Interviewer: The target is an NAD-dependent epimerase/dehydratase family protein.

Target sequence: MATEIDAPDSNAPSAPLIPSEQLIQSLAGQGVRSSVVRLPPSVHGEGDYAFVPTLIRIARDKGVSAYVGDGSSRWSAVHRLDAARLFRLALEKGTAGGVYHGVSDEGVPVRELAEVIGHHLNIPTTTITSEEATEHFGWISAFFSVDCSASSALTQQQLDWQPTHATVLADLKQGHYFAA

Starting minibinder: DESEALVAASYQPFYLILEDGRLYAFAPDESFELEPLRDLPPRAIRRFARDPPGLSPFSRRLARDVYEEVERAR

Predicted structure:
Amino acid sequence: MATEIDAPDSNAPSAPLIPSEQLIQSLAGQGVRSSVVRLPPSVHGEGDYAFVPTLIRIARDKGVSAYVGDGSSRWSAVHRLDAARLFRLALEKGTAGGVYHGVSDEGVPVRELAEVIGHHLNIPTTTITSEEATEHFGWISAFFSVDCSASSALTQQQLDWQPTHATVLADLKQGHYFAA
Amino acid sequence: DESEALVAASYQPFYLILEDGRLYAFAPDESFELEPLRDLPPRAIRRFARDPPGLSPFSRRLARDVYEEVERAR
Repeated sequence: MATEIDAPDSNAPSAPLIPSEQLIQSLAGQGVRSSVVRLPPSVHGEGDYAFVPTLIRIARDKGVSAYVGDGSSRWSAVHRLDAARLFRLALEKGTAGGVYHGVSDEGVPVRELAEVIGHHLNIPTTTITSEEATEHFGWISAFFSVDCSASSALTQQQLDWQPTHATVLADLKQGHYFAA
Repeated sequence: DESEALVAASYQPFYLILEDGRLYAFAPDESFELEPLRDLPPRAIRRFARDPPGLSPFSRRLARDVYEEVERAR
């Protein structure tokens, strides 16, 4: 479980952003009130075209909704409108050098995501091996090889920020992701 | 009246500055500018402008969500 005080993970999707975080920290050291907001893999909601839609497209194309191994590796998520409010609060009240986590769902087992997708598409949910993951998932496979769970407890306390919109699983069940 | 704040998104880099109640989004490919990028601290401008990452469609949409949130909170 990643926290706000943990160093950036060089194997995570945020790895290309490490130089940007370092720049923000350097500016903070020079007296600019600059801070970092770290986002989870899924920033979901109506109009999303990234992680969740990609998983759904793969499931449709393959005819199965897959998870790797026992599906116990976890994803974190936040609704896009909760994320937007966090950015506003960080801009208004963030401390110089502050690190914030825009996370609502701290760790959703990837099997549960696969099961909701498979149910909604009326296709089987199945396990695949780690060796099969790259061919099956393409660029998303990197997210299935590490646990992407994260906590926002410090962020919620420090910025008086609390997620109020749908969880990723609830948002999936609303149907807007499946309209195409 | 408000201090400048710089926030970097950790998924795809983009930079937001809130200055005097105005939201600025900074990236070389971003056509989305909520307010003119004027009177920014020279150090911040030069560092972000030297080698800025491009904004993805994801980051552009999120920056617009933030703009709408800032406007709603006024």

Designer: All structures here are computed, and every effect on binding is inferred from them rather than measured.

Interviewer: The first step makes Glu4Val and Tyr11Trp in the binder. Glu4 grazes target Arg33, and Tyr11 rests on target Phe51. What happens?

Designer: The design ranks better and becomes the baseline. Val4 forms backbone hydrogen bonds with target Arg33 and Ser35, previously Leu6's partners, suggesting that the binder's first strand slides along the target's. Trp11 spans target Phe51 and Phe143. Either strand-friendly valine or the larger ring could be responsible.

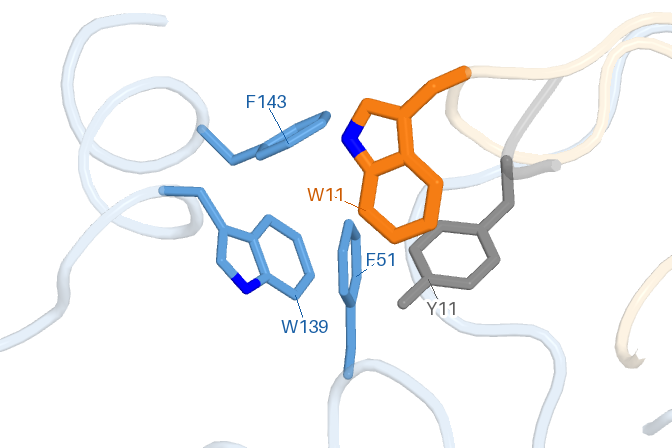
Tyr11Trp near target Phe51, Trp139 and Phe143, with the old binder overlaid on the new pose, the old side chain gray, the new orange and target residues blue. Here and below, any dashes link polar atoms that lie close in one sampled model; the text counts only contacts that most of the models share.

Interviewer: Next come Ser3Asp, Leu6His and Ser10Tyr. Ser3 hydrogen-bonds to target Leu91's backbone, Leu6 lies against target Ser20, Glu21, Ile24 and Val36, and loop residue Ser10 makes only glancing contact.

Designer: This ranks worse. Asp3 gains a salt bridge to target Arg33 and Tyr10 reaches target Pro41 and Phe143, but the Leu91 hydrogen bond and Val36 contact disappear. Histidine may be too polar for leucine's place.

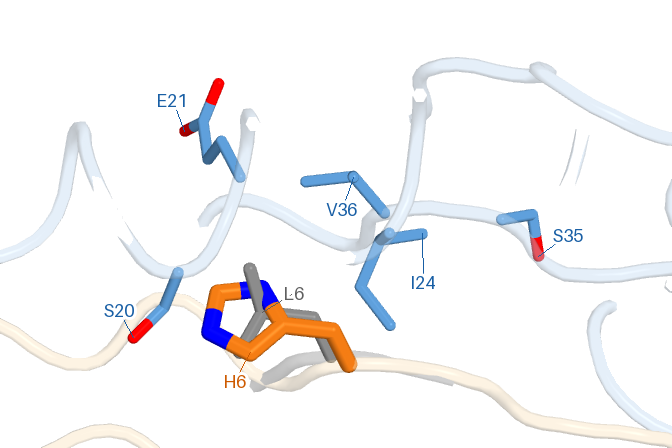
Leu6His beside target Ser20, Glu21, Ile24, Ser35 and Val36.

Interviewer: What about Pro13Gln and Ser59Ala? Pro13 touches target Leu17 and Ser20, while Ser59 has no lasting contact.

Designer: Predicted binding is far weaker. Gln13 only brushes Leu17, Ala59 stays unengaged, and binder Tyr15 and Leu16 lose contacts. Proline's rigidity may position the strand that follows it.

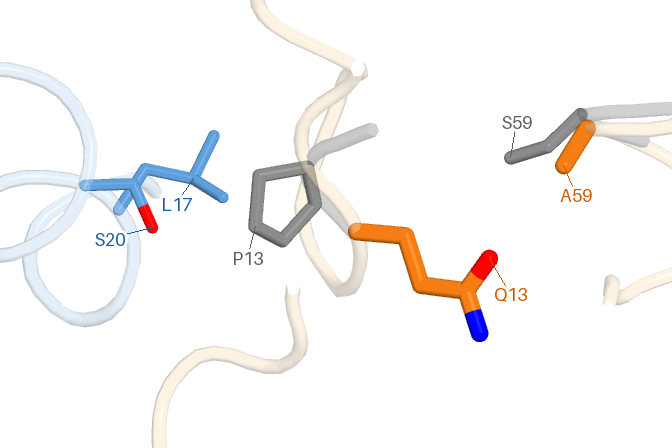
Pro13Gln and Ser59Ala, with target Leu17 and Ser20.

Interviewer: And Trp11Phe with Leu18Trp? Trp11 meets target Phe51 and Phe143, and Leu18, on the second strand, meets target Leu91.

Designer: A weaker binder is expected. Phe11 keeps Phe51 but trades Phe143 for target Trp139, while Trp18 stays on Leu91. The smaller ring may fit less well, or the bulk at 18 may be awkward.

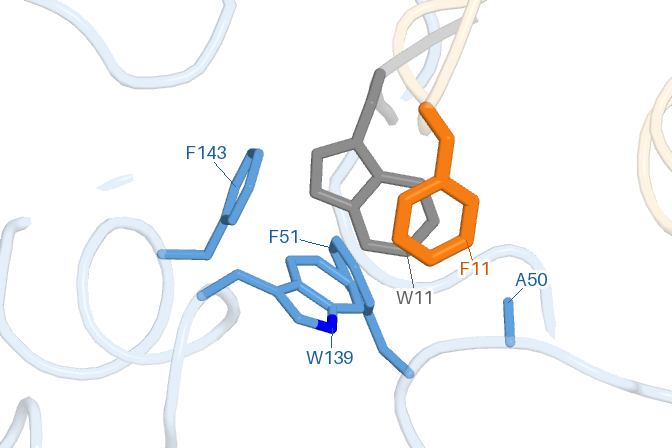
Trp11Phe among target Ala50, Phe51, Trp139 and Phe143.

Interviewer: Suppose Ser10Pro accompanies Leu18Gly, replacing the lightly engaged serine and the leucine on target Leu91.

Designer: That ranks far worse. The pose shifts, Pro10 meets target Arg38, and Gly18 loses Leu91, while binder Pro13 and Tyr15 also lose contacts. Glycine plausibly loosens the second strand.

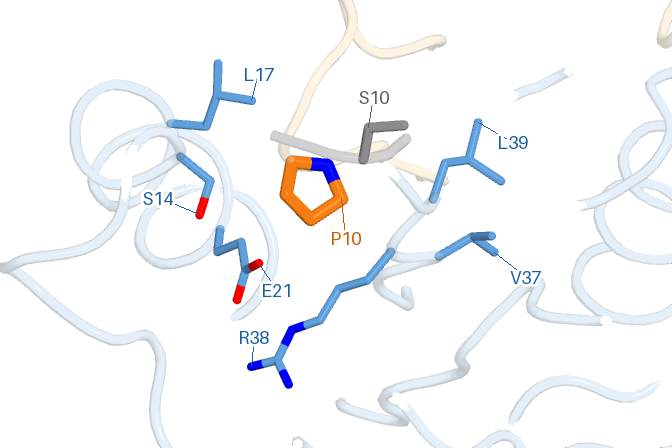
Ser10Pro near target Leu17, Arg38 and Leu39, with the old binder overlaid on the new pose.

Interviewer: Now Ser10Pro comes with Pro41Arg, at a binder loop position with no regular target contact.

Designer: The pair is predicted to bind more tightly and is carried forward. Pro10 touches target Phe143, and binder Trp11 moves from target Phe51 to Leu39 and Val43. Arg41 makes no steady contact. Proline may usefully stiffen the loop, and its success here points toward Leu18Gly as the earlier problem.

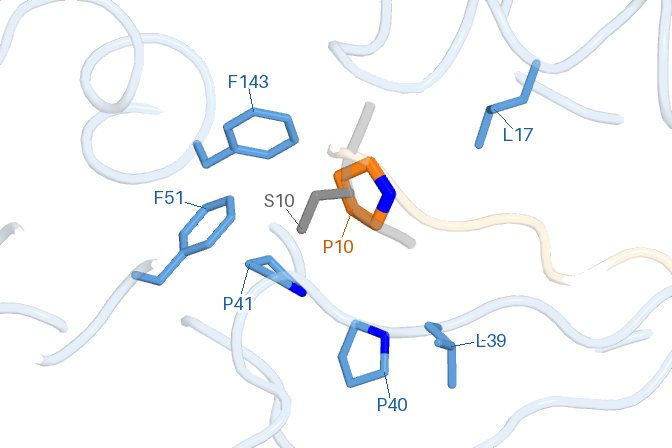
Ser10Pro near target Leu39, Pro41, Phe51 and Phe143.

Interviewer: How do Ala5Ser and Leu34Glu fare? Ala5 sits against target Leu91, and Leu34, in the first helix, skims target Leu23.

Designer: They rank worse than the baseline. Ser5 retains Leu91, but Glu34 and nearby binder Leu37 lose Leu23. Both edits add polarity beside leucines, which probably prefer nonpolar company.

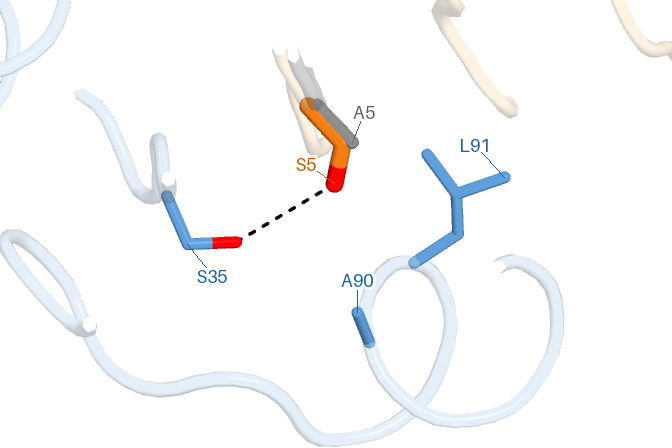
Ala5Ser beside target Ser35, Ala90 and Leu91.

Interviewer: Take Ala5Val, Leu6Ile and Trp11Leu. On the target, Ala5 touches Leu91, Leu6 the patch around Ile24, and Trp11 Leu39 and Val43.

Designer: Binding is predicted to weaken. Val5 now faces Ile24, while Ile6 turns toward target Val37, Phe87, Ala90 and Leu91, losing its backbone hydrogen bonds. Leu11 meets target Trp139 and Phe143. The strand appears to slip out of register.

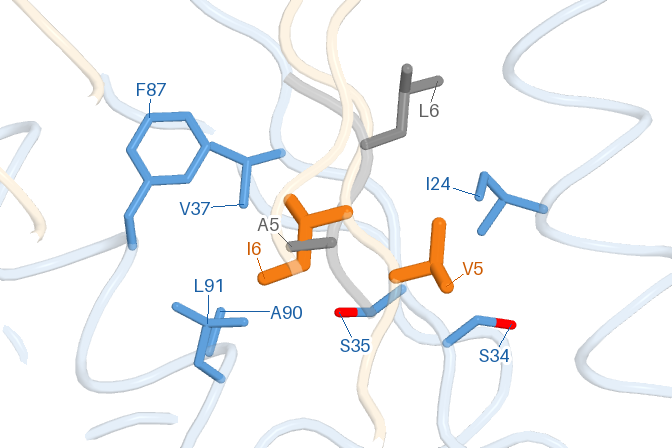
Leu6Ile and Ala5Val near target Ile24, Val37, Phe87 and Leu91.

Interviewer: What if Ala5Val and Leu6Ile replace those same residues, with Trp11 kept?

Designer: The design again ranks worse, so the drop does not require Trp11Leu. Val5 loses target Leu91, and Ile6 keeps only target Val36. Side chains that branch next to the backbone may fit poorly here.

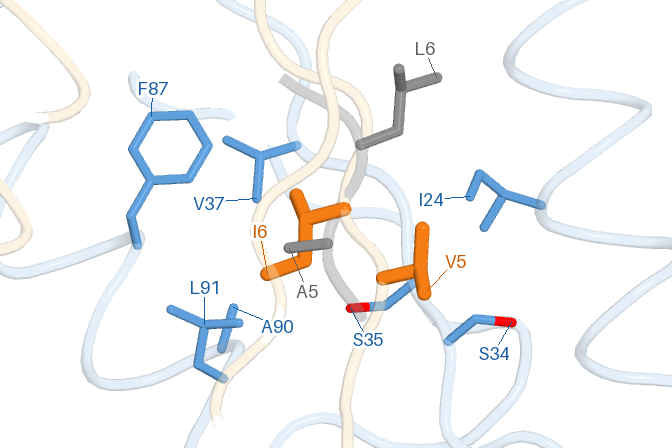
Leu6Ile and Ala5Val near target Ile24, Ser35, Val37 and Leu91.

Interviewer: Consider Val7Asp, Ala8Glu and Asp65Ser. Val7 contacts target Leu39 and Phe87, Ala8 pairs with the backbone of target Val37 and Leu39, and Asp65 forms a salt bridge with target Arg80.

Designer: It ranks far worse, and the prediction cannot place the binder reliably, so there are no new contacts to read. A charge against a hydrophobic patch and a lost salt bridge are both plausible causes.

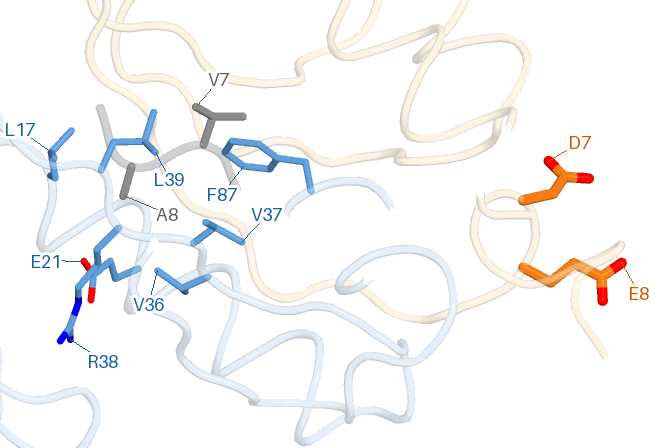
Ala8Glu and Val7Asp overlaid on the earlier pose, near target Val37, Arg38, Leu39 and Phe87.

Interviewer: Then Leu37Ala and Leu62Ile? Leu37 leans on target Leu23 and Leu27, and Leu62, in the third helix, lightly touches target Phe87 and its surroundings.

Designer: The ranking is about the same, and the baseline stays. Ala37 largely gives up both leucines, while Ile62 settles against Phe87. The effects may cancel, or both may be small.

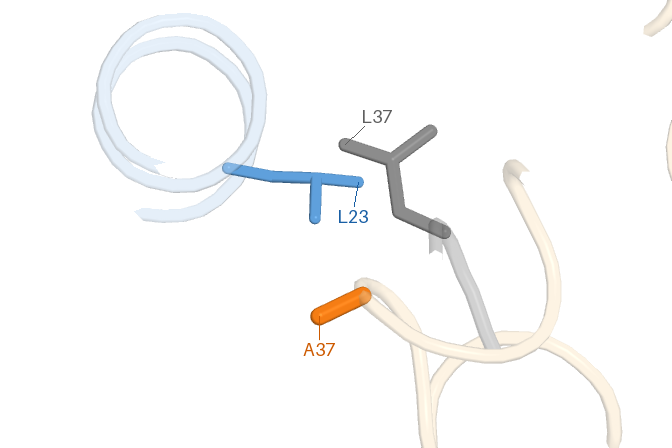
Leu37Ala beside target Leu23, with the old binder overlaid on the new pose.

Interviewer: What of Glu2Leu, Phe14Leu and Leu18Arg? Glu2 grazes target Arg33, Phe14 has no persistent contact, and Leu18 touches target Leu91.

Designer: This is expected to be a stronger binder and becomes the baseline. Arg18 keeps Leu91, presumably through its long hydrocarbon stem, despite approaching the like-charged Arg33. Leu2 and Leu14 contribute little contact. Binder Tyr15 gains packing against target Ser20 and Leu23, and Trp11 returns to target Phe51, but the contacts single out no edit.

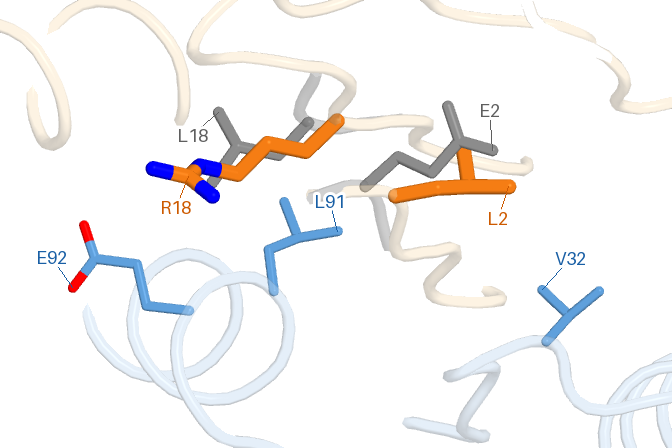
Leu18Arg and Glu2Leu near target Val32, Leu91 and Glu92.

Interviewer: Next are Ser3Ala, Leu6Ile and Asp65Ala. On the target, Ser3 touches Arg33 and hydrogen-bonds to Leu91, Leu6 covers the Ile24 patch, and Asp65 pairs with Arg80.

Designer: Much weaker binding is predicted. Ala3 loses the hydrogen bond, Ala65 the salt bridge, and Ile6 most of its packing. Backbone pairing also frays at binder Val4 and Ala8, so several anchors seem to loosen together.

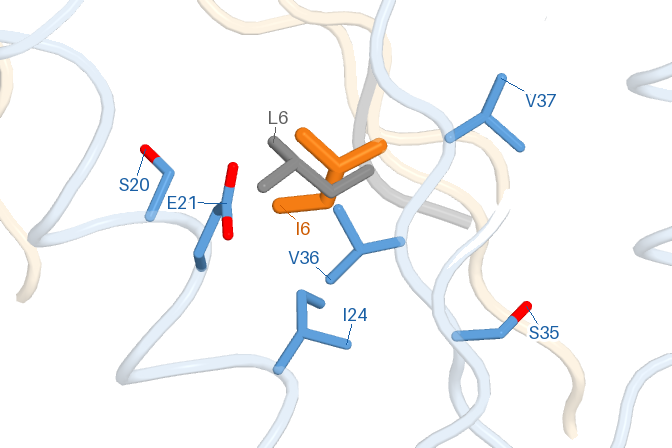
Leu6Ile near target Ser20, Ile24, Ser35 and Val37.

Interviewer: How about Leu6Ile with Phe58Ala and Arg61Ser? Besides Leu6 on its patch, Phe58 contacts target Val43, and Arg61 hydrogen-bonds to target Gly47's backbone.

Designer: These rank far worse. Ile6 keeps most contacts, but Ala58 loses Val43, and Ser61 hydrogen-bonds to target Arg80 instead of Gly47. The shorter side chains probably cannot reach their old partners.

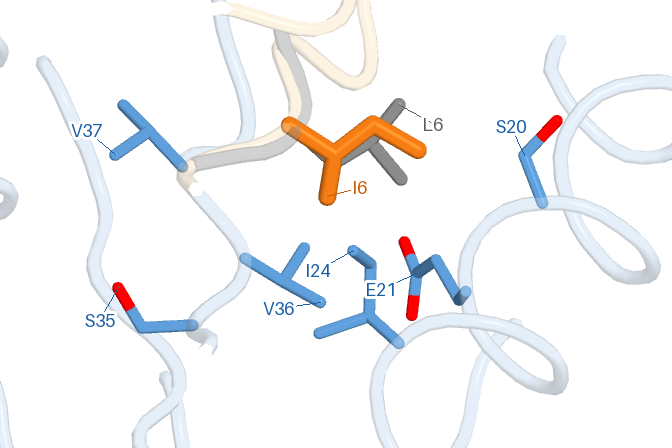
Leu6Ile beside target Ser20, Glu21, Ile24 and Val36.

Interviewer: And just Leu6Ile and Arg61Ser, leaving Phe58 on target Val43?

Designer: The expected binder is still far weaker, even with phenylalanine retained. Ile6 holds only target Ile24 and Ser35, and Ser61 again swaps Gly47 for Arg80. Removing the like charge near Arg80 apparently does not compensate, though either edit could cause the loss.

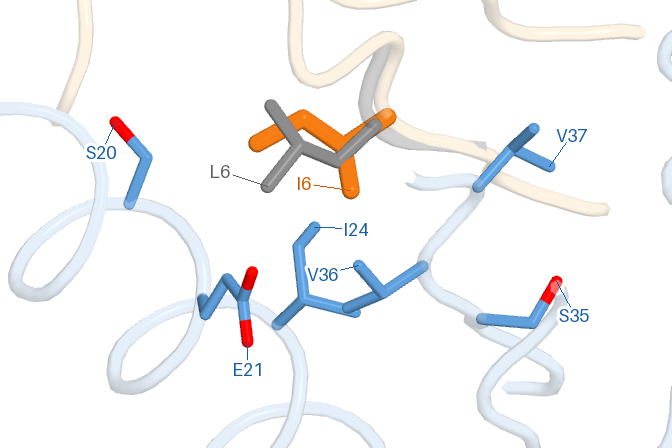
Leu6Ile with target Ile24, Ser35, Val36 and Val37.

Interviewer: What do Ala5Val, Leu6Ile and Trp11Leu do on this baseline, where Ala5 meets target Leu91, Leu6 the Ile24 patch and Trp11 target Phe51?

Designer: Here they rank far worse. Val5 gains hydrophobic neighbors and Ile6 stays paired, but Leu11 leaves Phe51 for target Pro16, and binder Ala8 loses its hydrogen bond to target Leu39. The strand's end and adjoining loop may be displaced.

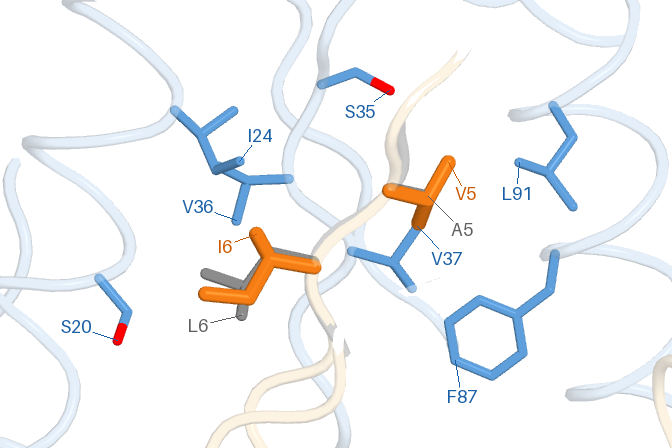
Leu6Ile and Ala5Val among target Ile24, Val36, Val37, Phe87 and Leu91.

Interviewer: What happens with Leu23Phe, Leu34Phe and Glu69Thr? Binder Leu23 skims target Leu91, Leu34 touches the target's own Leu23, and Glu69 lies along target Ala84 and Arg85, forming a salt bridge with Arg88.

Designer: The design is predicted to bind far more weakly. Phe23 reaches Leu91, but Phe34 and binder Leu37 lose target Leu23. Thr69 still touches both arginines without the salt bridge. Lost charge pairing and poorly accommodated rings could each contribute.

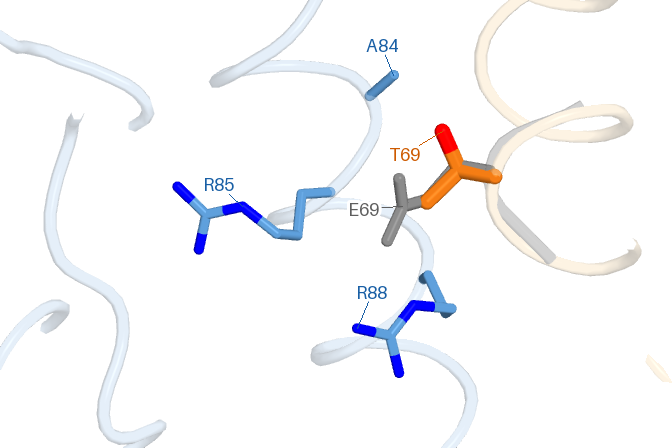
Glu69Thr beside target Ala84, Arg85 and Arg88.

Interviewer: Which design is best overall?

Designer: The baseline carrying Glu2Leu, Glu4Val, Ser10Pro, Tyr11Trp, Phe14Leu, Leu18Arg and Pro41Arg. It ranks far better than the start, with a confidently predicted interface.

Its sequence: DLSVALVAAPWQPLYLIREDGRLYAFAPDESFELEPLRDLRPRAIRRFARDPPGLSPFSRRLARDVYEEVERAR

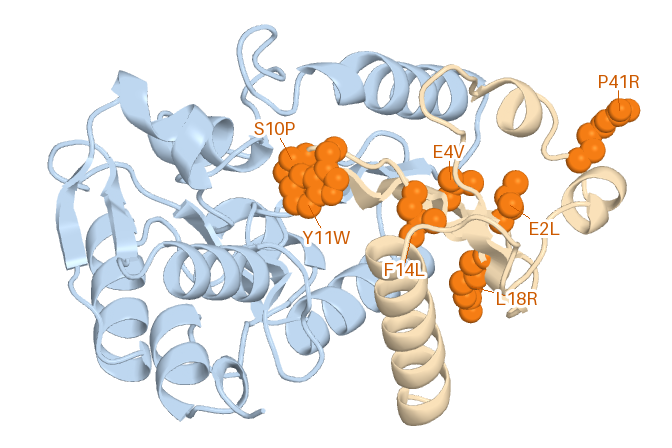
The final complex, with the target pale blue, the binder pale orange and changed side chains as orange spheres.

Interviewer: What does this target want from a binder?

Designer: Edits always came in groups, so individual preferences are inferences. The predictions favor a binder strand paired with the target's backbone from Arg33 to Leu39 through Val4, Leu6 and Ala8. That strand carries hydrogen-bonding Ser3, small Ala5, leucine at 6 and nonpolar Val7. The following loop suits prolines at 10 and 13 and a large aromatic at 11, near target Phe51.

Binder Tyr15 and Leu34 cover the target's Leu23 region, while Leu16 and the stem of Arg18 cover target Leu91. The third helix supplies nonpolar Phe58, Leu62 and Val66 for target Val43 and Phe87, a long hydrogen-bond donor at 61 for target Gly47, and acids at 65 and 69 for target Arg80 and Arg88.

The predictions disfavor combinations that replace Leu6, even with isoleucine, put acids at 7 and 8 or glycine at 18, or remove the helix's charged anchors.